Reading the interface between a minibinder and GrpE

An arginine, its long charged side chain set among aromatic and aliphatic neighbours, marks this largely helical site on Protein GrpE from Synergistales. The binder is a 63-residue miniprotein with two helices. Every structure and outcome here reflects how a prediction model sees the interface, and none comes from an experiment.

Target sequence: MASKSKDEGKKHEKEIKIGEKPFSEGQGKEAKMEELCPEKGGNAKAEDFVGELNDLKKKLEEMERIVEQLKEENRLLREAAARTAADFYNYKNRIEREAEQTRRRMAASMAESLLPVLDNFDRALESQDPVDATALKKGVEMVRSQFYGVLEQFGVETIEAKGKTFDPLLHEAVAVEETSEAPDGTVLEEFQRGFLIDGKVLRASKVKVAKRSEETSENGGNGR

Starting binder: MSSSSRISPSTLEDIIAKLIEIYDLIKEIIYALDNGYVDGVRDPAEEVEFLLEQVIEELDRSI

Predicted starting complex, target first:
């Protein structure tokens, strides 16, 4: 059942070189045999036909060899592509595993960093003489600063708003104040701190925004 | 035996929301102290401790 049902990929192109006749003694000096052979007339035509068949046979064999070489090369390239795809898949899976392990190590580090914040907060609240509200405030402020450091380790950053120009991507205007003391659209006050995580807005800052007072007309139009 | 003890997106969002709530509570405590209202510190301080402990526990479960 040797079906070699292959070969359509074909000969794409007239690049198929019809080989030249390798048999060129039709004239040559070896014609001596023809001089001595009485059957030259009929045999000469038959020999030309046999020569053409041999040339075609050689061309067919060469084309078959090229086809088999191309099939083998195609097979090797497909195997190499499959191996490369498998290697990439395995590499990708390894990278994803390593990224997950890194996330777990960062979570552990965060938990370890938050434990001292909790302990120091407890300490700030425990040592209370009710008279010393200033020391209590100072202790809580230190805890806030420490907590802020932990937030930064987790990739959480604050959105600075006061004194900046209002930006609807970062700020939410919940109040407007008419004033001539700041440029129109300036953030005058921050009611609630906004946050980013990895550059994405997690919570916009809630702010009061300046609106230019109309009373500040310069009367520049009165003149001339 | 599930290998899904990793931090899920919803767990991470919950942790971050609690961290932000803790920040707001600490700011409330400082505001109360600035205005001489020491007695107003107890309730928000207890909530900060509770939320901190919850966040730490959630992080530990994710390890």
């Amino acid at each position: 059942m040797a079906s070699k049902s292959k070969d359509e990929g074909k000969k794409h192109e007239k690049e198929i070189k019809i080989g030249e006749k390798p048999f060129s003694e039709g004239q040559g000096k070896e014609a001596k045999m023809e001089e001595l052979c009485p059957e030259k007339g009929g045999n000469a035509k038959a020999e030309d036909f046999v020569g053409e068949l041999n040339d075609l046979k050689k061309k067919l064999e060469e084309m078959e060899r090229i086809v088999e070489q191309l099939k083998e090369e195609n097979r090797l390239l497909r195997e190499a592509a499959a191996r490369t795809a498998a290697d990439f898949y395995n590499y990708k899976n390894r990278i994803e595993r390593e990224a997950e392990q890194t996330r777990r190590r960062m979570a552990a580090s965060m938990a370890e960093s938050l434990l001292p914040v909790l302990d120091n907060f407890d300490r700030a609240l425990e040592s209370q003489d009710p008279v010393d509200a200033t020391a209590l405030k100072k202790g809580v402020e230190m805890v806030r600063s420490q907590f802020y450091g932990v937030l930064e380790q987790f990739g959480v950053e604050t959105i600075e708003a006061k004194g900046k120009t209002f930006d609807p991507l970062l700020h939410e205007a919940v109040a407007v104040e008419e004033t001539s003391e700041a440029p129109d659209g300036t953030v005058l006050e921050e009611f609630q701190r906004g946050f980013l995580i990895d550059g994405k807005v997690l919570r916009a800052s809630k702010v009061k925004v300046a609106k230019r007072s109309e009373e500040t007309s310069e009367n520049g139009g009165n003149g001339r | 035996m599930s290998s899904s003890s990793r931090i899920s997106p919803s767990t991470l969002e919950d942790i971050i929301a609690k961290l932000i709530e803790i920040y707001d509570l600490i700011k409330e405590i400082i505001y109360a102290l600035d205005n001489g209202y020491v007695d107003g510190v107890r309730d928000p301080a207890e909530e900060v401790e509770f939320l901190l402990e919850q966040v730490i526990e959630e992080l530990d479960r994710s390890i």

That arginine is the target's R144. Each design mutates the baseline, the best binder so far, and is compared with it. Mutated positions belong to the binder, and the residues they touch belong to the target.

Design 1. L to Y at position 59 replaces a helix 2 leucine lying against the target's A107, M110 and A111. When you put it into the binder, predicted affinity falls sharply. Y59 keeps only A107, and contacts shift elsewhere. The ring is probably too bulky for this spot.

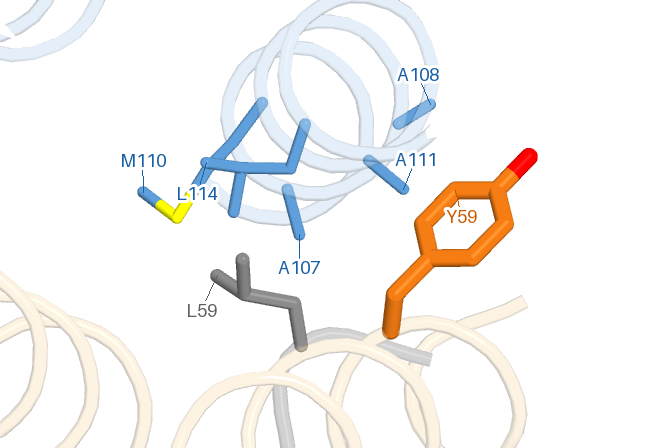
L to Y at position 59 near target A107, M110 and A111, with the old side chain gray, the new one orange and target residues blue. The close-ups each come from a single predicted structure, whose polar contacts are dashed; the text counts only contacts that most of the models share.

Design 2. L to S at position 19 changes a helix 1 residue that contacts the target's F147 and L151. It is a large predicted loss for binding. S19 reaches F147 but not L151, and a small polar group likely leaves this hydrophobic patch poorly covered.

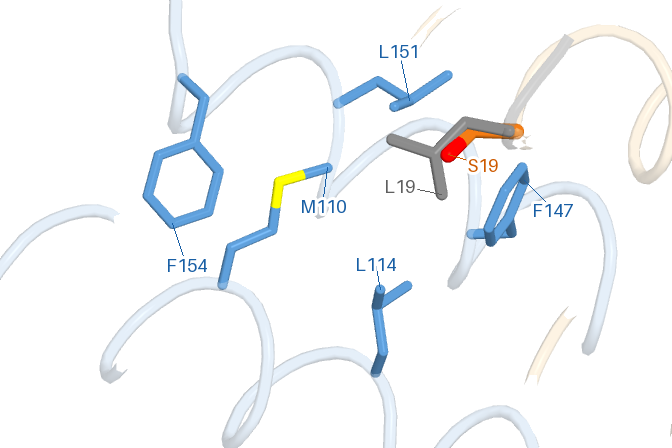
L to S at position 19, beside target F147 and L151.

Design 3. L to F at position 19 comes with I to S at position 30, where isoleucine meets the target's V140, E141 and R144. With both, the modelled association seems to deteriorate badly. No reliable pose emerges. Crowding at 19 or lost packing at 30 could be responsible.

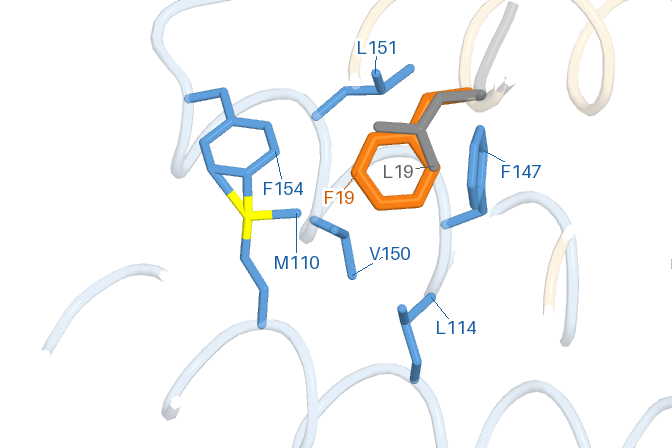
L to F at position 19, with target F147, L151 and F154.

Design 4. Y to W at position 23 enlarges a helix 1 ring resting on the target's Y148, R193 and F195. Predicted affinity increases relative to the baseline. W23 keeps those partners and adds R144 and F147, so the broader indole probably fills this aromatic, arginine-flanked site better. This becomes the baseline.

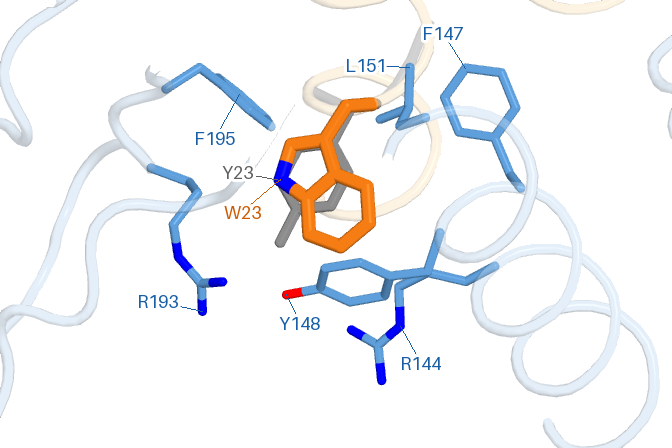
Y to W at position 23, among target R144, F147, Y148, R193 and F195.

Design 5. D to Y at position 34 replaces an aspartate that forms a salt bridge with the target's K137. When you make this mutation, predicted affinity falls steeply. The binder cannot be placed with confidence. Losing the charge pair is a plausible cause, though the added bulk may also matter.

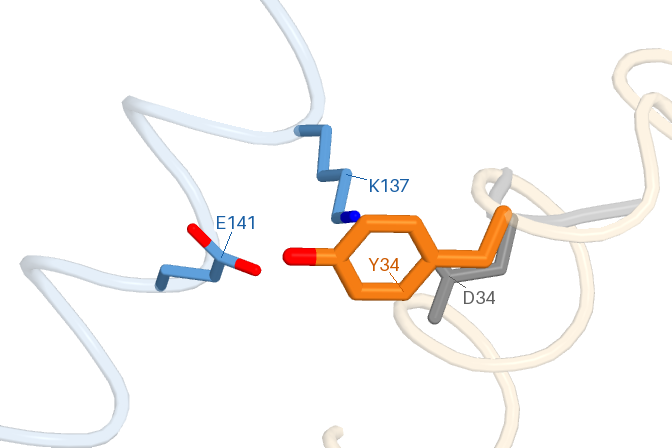
D to Y at position 34, overlaid on the earlier design's pose, near target K137 and E141.

Design 6. I to L at position 26, which touches the target's R144, joins L to D at position 33, which touches L136 and K137. The pair is binding-neutral in the prediction. L26 adds F121 and V140, D33 has no lasting contact, and the binder's I29 loses its partners while its N-terminal loop engages R103. Gains and losses may cancel. The baseline stays.

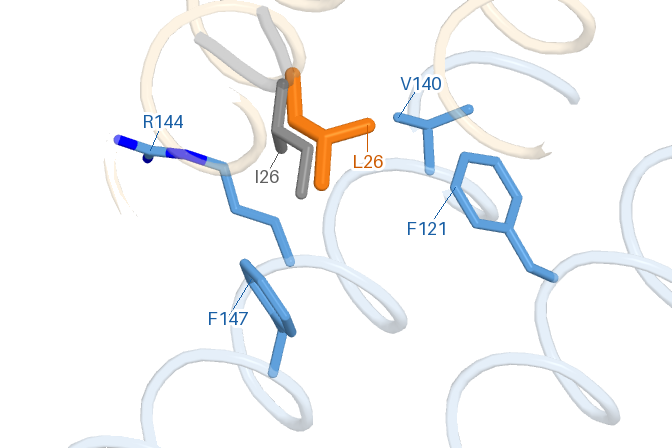
I to L at position 26, with target F121, V140, R144 and F147.

Design 7. E to I at position 58 alters a helix 2 residue with no consistent target contact. The modelled association seems to hold. I58 also stays clear of the target, which likely explains why the baseline stands.

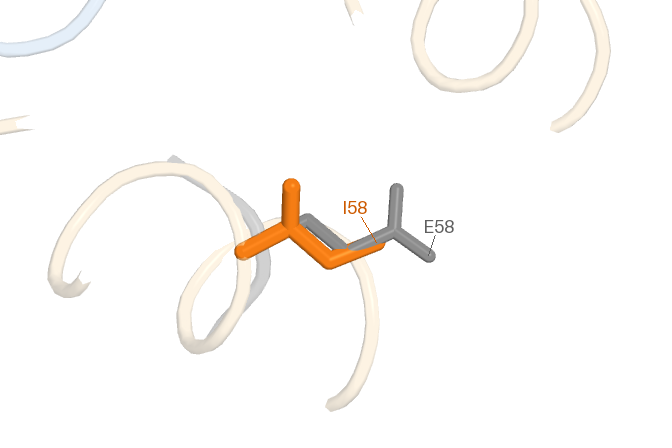
E to I at position 58, with no target residue close enough to draw.

Design 8. I to F at position 20, against the target's F195 and L202, accompanies I to L at position 26, against R144. Predicted affinity is maintained. F20 adds R203, and L26 adds F121 and F147. Extra contacts need not mean improvement, and neither mutation is kept.

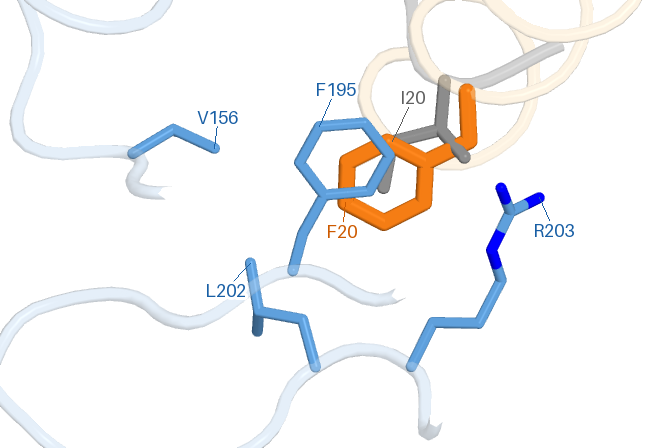
I to F at position 20, near target F195, L202 and R203.

Design 9. L to F at position 12 comes with K to E at position 27, both in helix 1. In the baseline, L12 has no stable partner and K27 only grazes the target's E190, F191 and Q192. When you put both in, predicted affinity rises. F12 rests on I197, and E27 forms a salt bridge with R144. Swapping a positive charge for a negative one beside arginine is a plausible benefit, but this design cannot separate the mutations. Both enter the baseline.

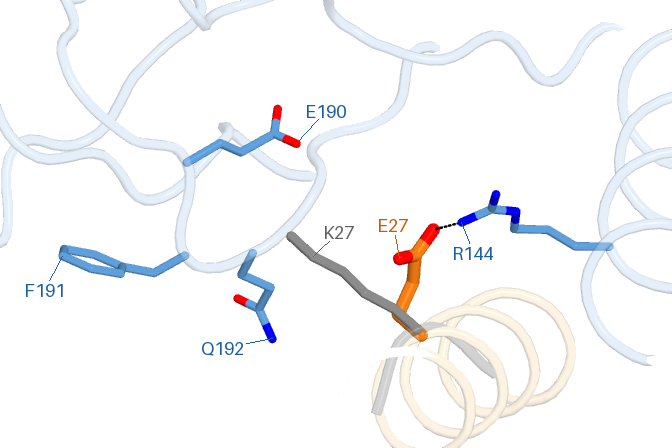
K to E at position 27, with target R144, E190, F191 and Q192.

Design 10. I to V at position 7 and I to V at position 56 shorten a loop residue on the target's R103 and a helix 2 residue on L114 and L115. The combination is predicted to be binding-neutral. V7 lets go of R103 and V56 keeps only L115, so the lost contacts appear dispensable. The baseline is unchanged.

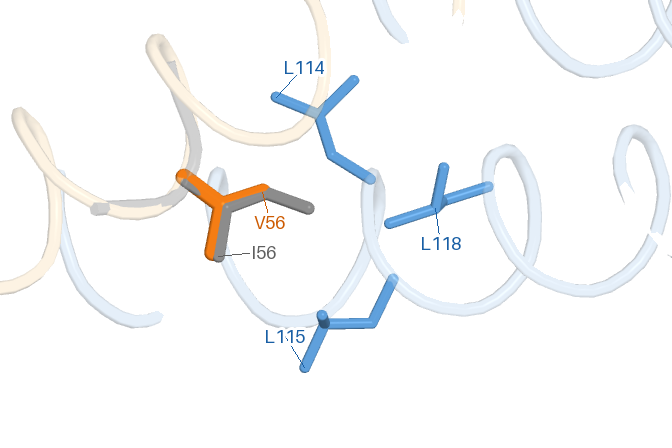
I to V at position 56, beside target L114, L115 and L118.

Design 11. R to Q at position 6 removes a charge from a loop residue lacking a steady partner. The computed association seems to hold. Q6 finds no partner either, probably facing solvent, and is not kept.

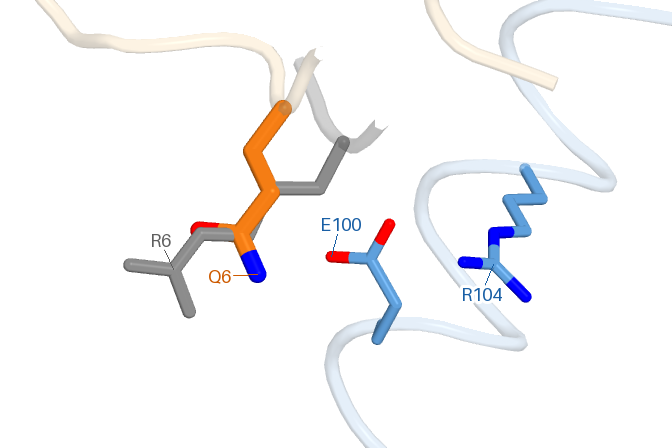
R to Q at position 6, near target E100 and R104.

Design 12. S to G at position 62 trims a serine at the end of helix 2 that brushes the target's R104 and A107. Predicted affinity is maintained. G62 makes no regular contact and the binder's I63 slips off A108, suggesting this tip contributes little. The baseline stays.

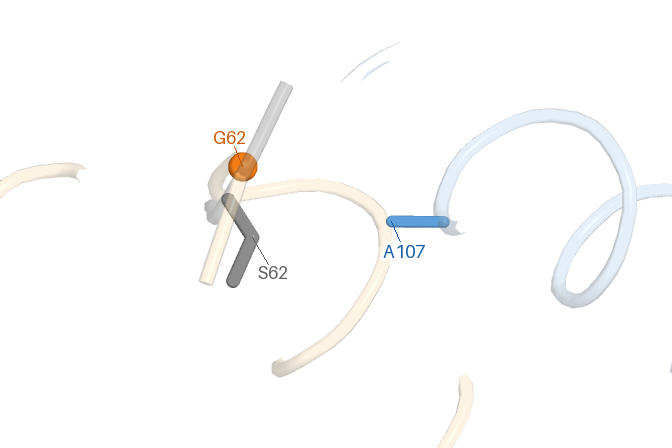
S to G at position 62, beside target A107.

Design 13. R to E at position 6 reverses the charge of that unpartnered loop arginine. When you introduce it, predicted affinity holds. E6 forms no lasting pair with the target's nearby arginines, so charge here seems unimportant. It is not carried forward.

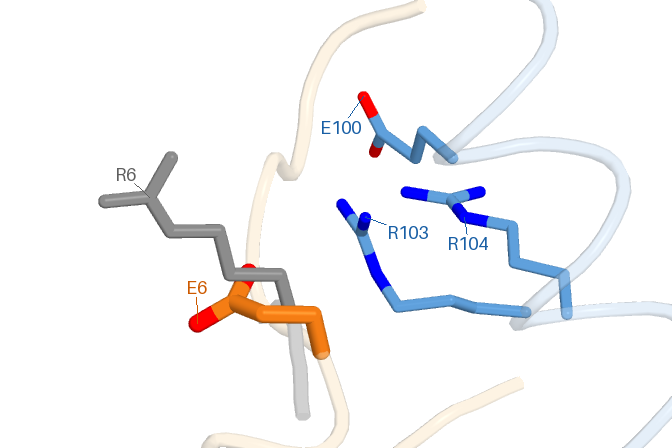
R to E at position 6, near target E100, R103 and R104.

Design 14. R to K at position 6, the same loop arginine, joins I to M at position 7, which leans on the target's R103. Together they are binding-neutral in the model. K6 skims R103 and M7 preserves the packing, as might be expected of conservative swaps. The baseline stays.

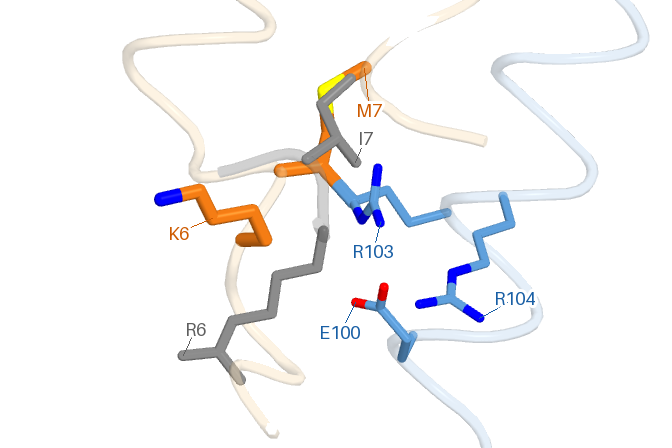
R to K at position 6 and I to M at position 7, with target E100, R103 and R104.

Design 15. L to N at position 59 revisits the leucine on the target's A107, M110 and A111. The modelled association seems to hold, leaving the baseline in place. N59 keeps only A107, while the binder's I15 picks up M110. Tyrosine lost the same partners at 59 and fared far worse, albeit on an earlier baseline, which points to its bulk as the problem.

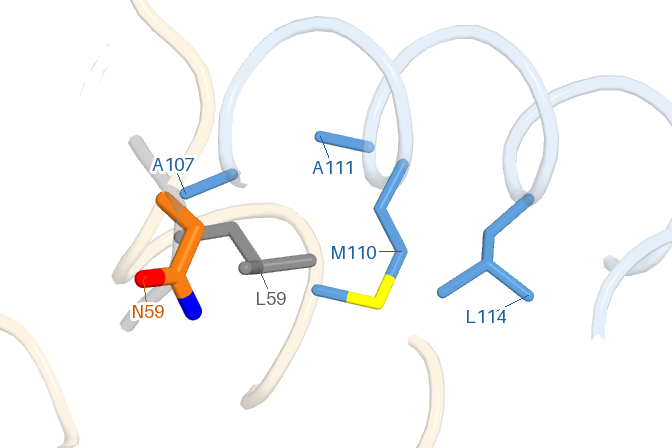
L to N at position 59, near target A107, M110 and A111.

Design 16. E to A at position 53 shortens a helix 2 glutamate that only brushes the target's L118. Predicted affinity is maintained. A53 is just as marginal, so the glutamate probably contributes little. The mutation is not kept.

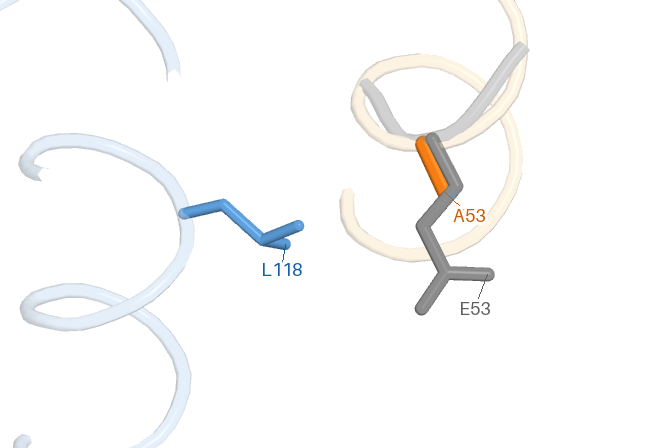
E to A at position 53, beside target L118.

Design 17. F to L at position 12, now on the target's I197, comes with I to V at position 63, the terminal residue on A108. When you put both in, predicted affinity holds, and the baseline stays. L12 loses I197, while V63 touches A107 and A108. This hints that E27 drove the gain in design 9, although V63 could be compensating.

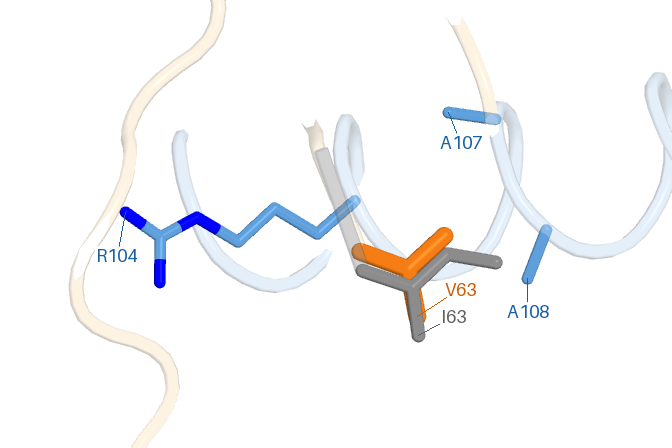
I to V at position 63, with target R104, A107 and A108.

Design 18. E to L at position 53 puts a hydrophobic side chain where glutamate grazes the target's L118. It is predicted to be binding-neutral. L53 settles on L118, and the binder's F12 and I15 reach F154. These contacts do not explain the lack of improvement, and the baseline stands.

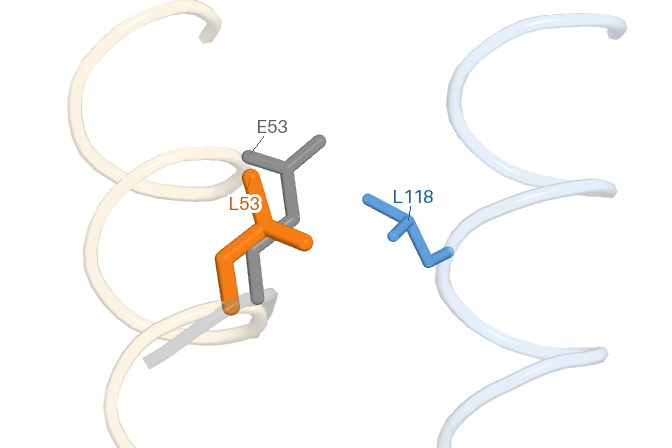
E to L at position 53, beside target L118.

The best binder is design 9, carrying L to F at position 12, Y to W at position 23 and K to E at position 27. Its interface is confidently modelled, and it is predicted to bind better than the start.

Final binder: MSSSSRISPSTFEDIIAKLIEIWDLIEEIIYALDNGYVDGVRDPAEEVEFLLEQVIEELDRSI

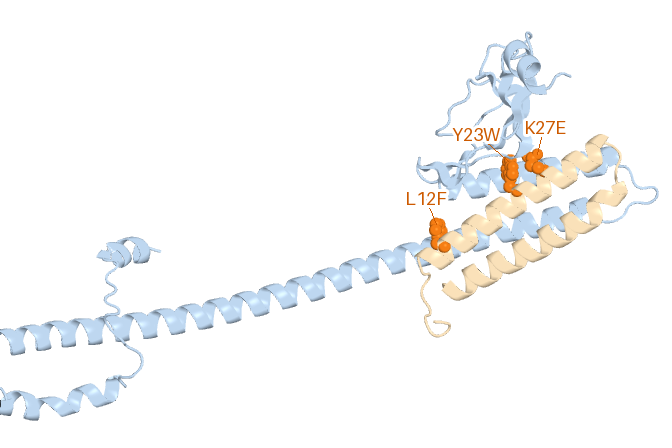
The final complex, with the target pale blue, the binder pale orange and side chains that differ from the start as orange spheres.

The predictions favor a hydrophobic helix 1 face bordered by acidic residues. Binder position 23 prefers tryptophan to tyrosine among the target's R144, F147, Y148, R193 and F195. Position 19 suits leucine against F147 and L151, and position 34 suits aspartate beside K137. Glutamate at 27, paired with R144, is probably helpful, and isoleucine at 30 is prudent to retain. The binder's D24 pairs with R203, and its V48 and L52 cover F121 and L118, but these go untested.

Binder positions 6, 7, 53, 58, 62 and 63 tolerate the substitutions tried, without predicted gain. The predictions argue against serine at 19, tyrosine at 34 or 59, and phenylalanine at 19 combined with serine at 30.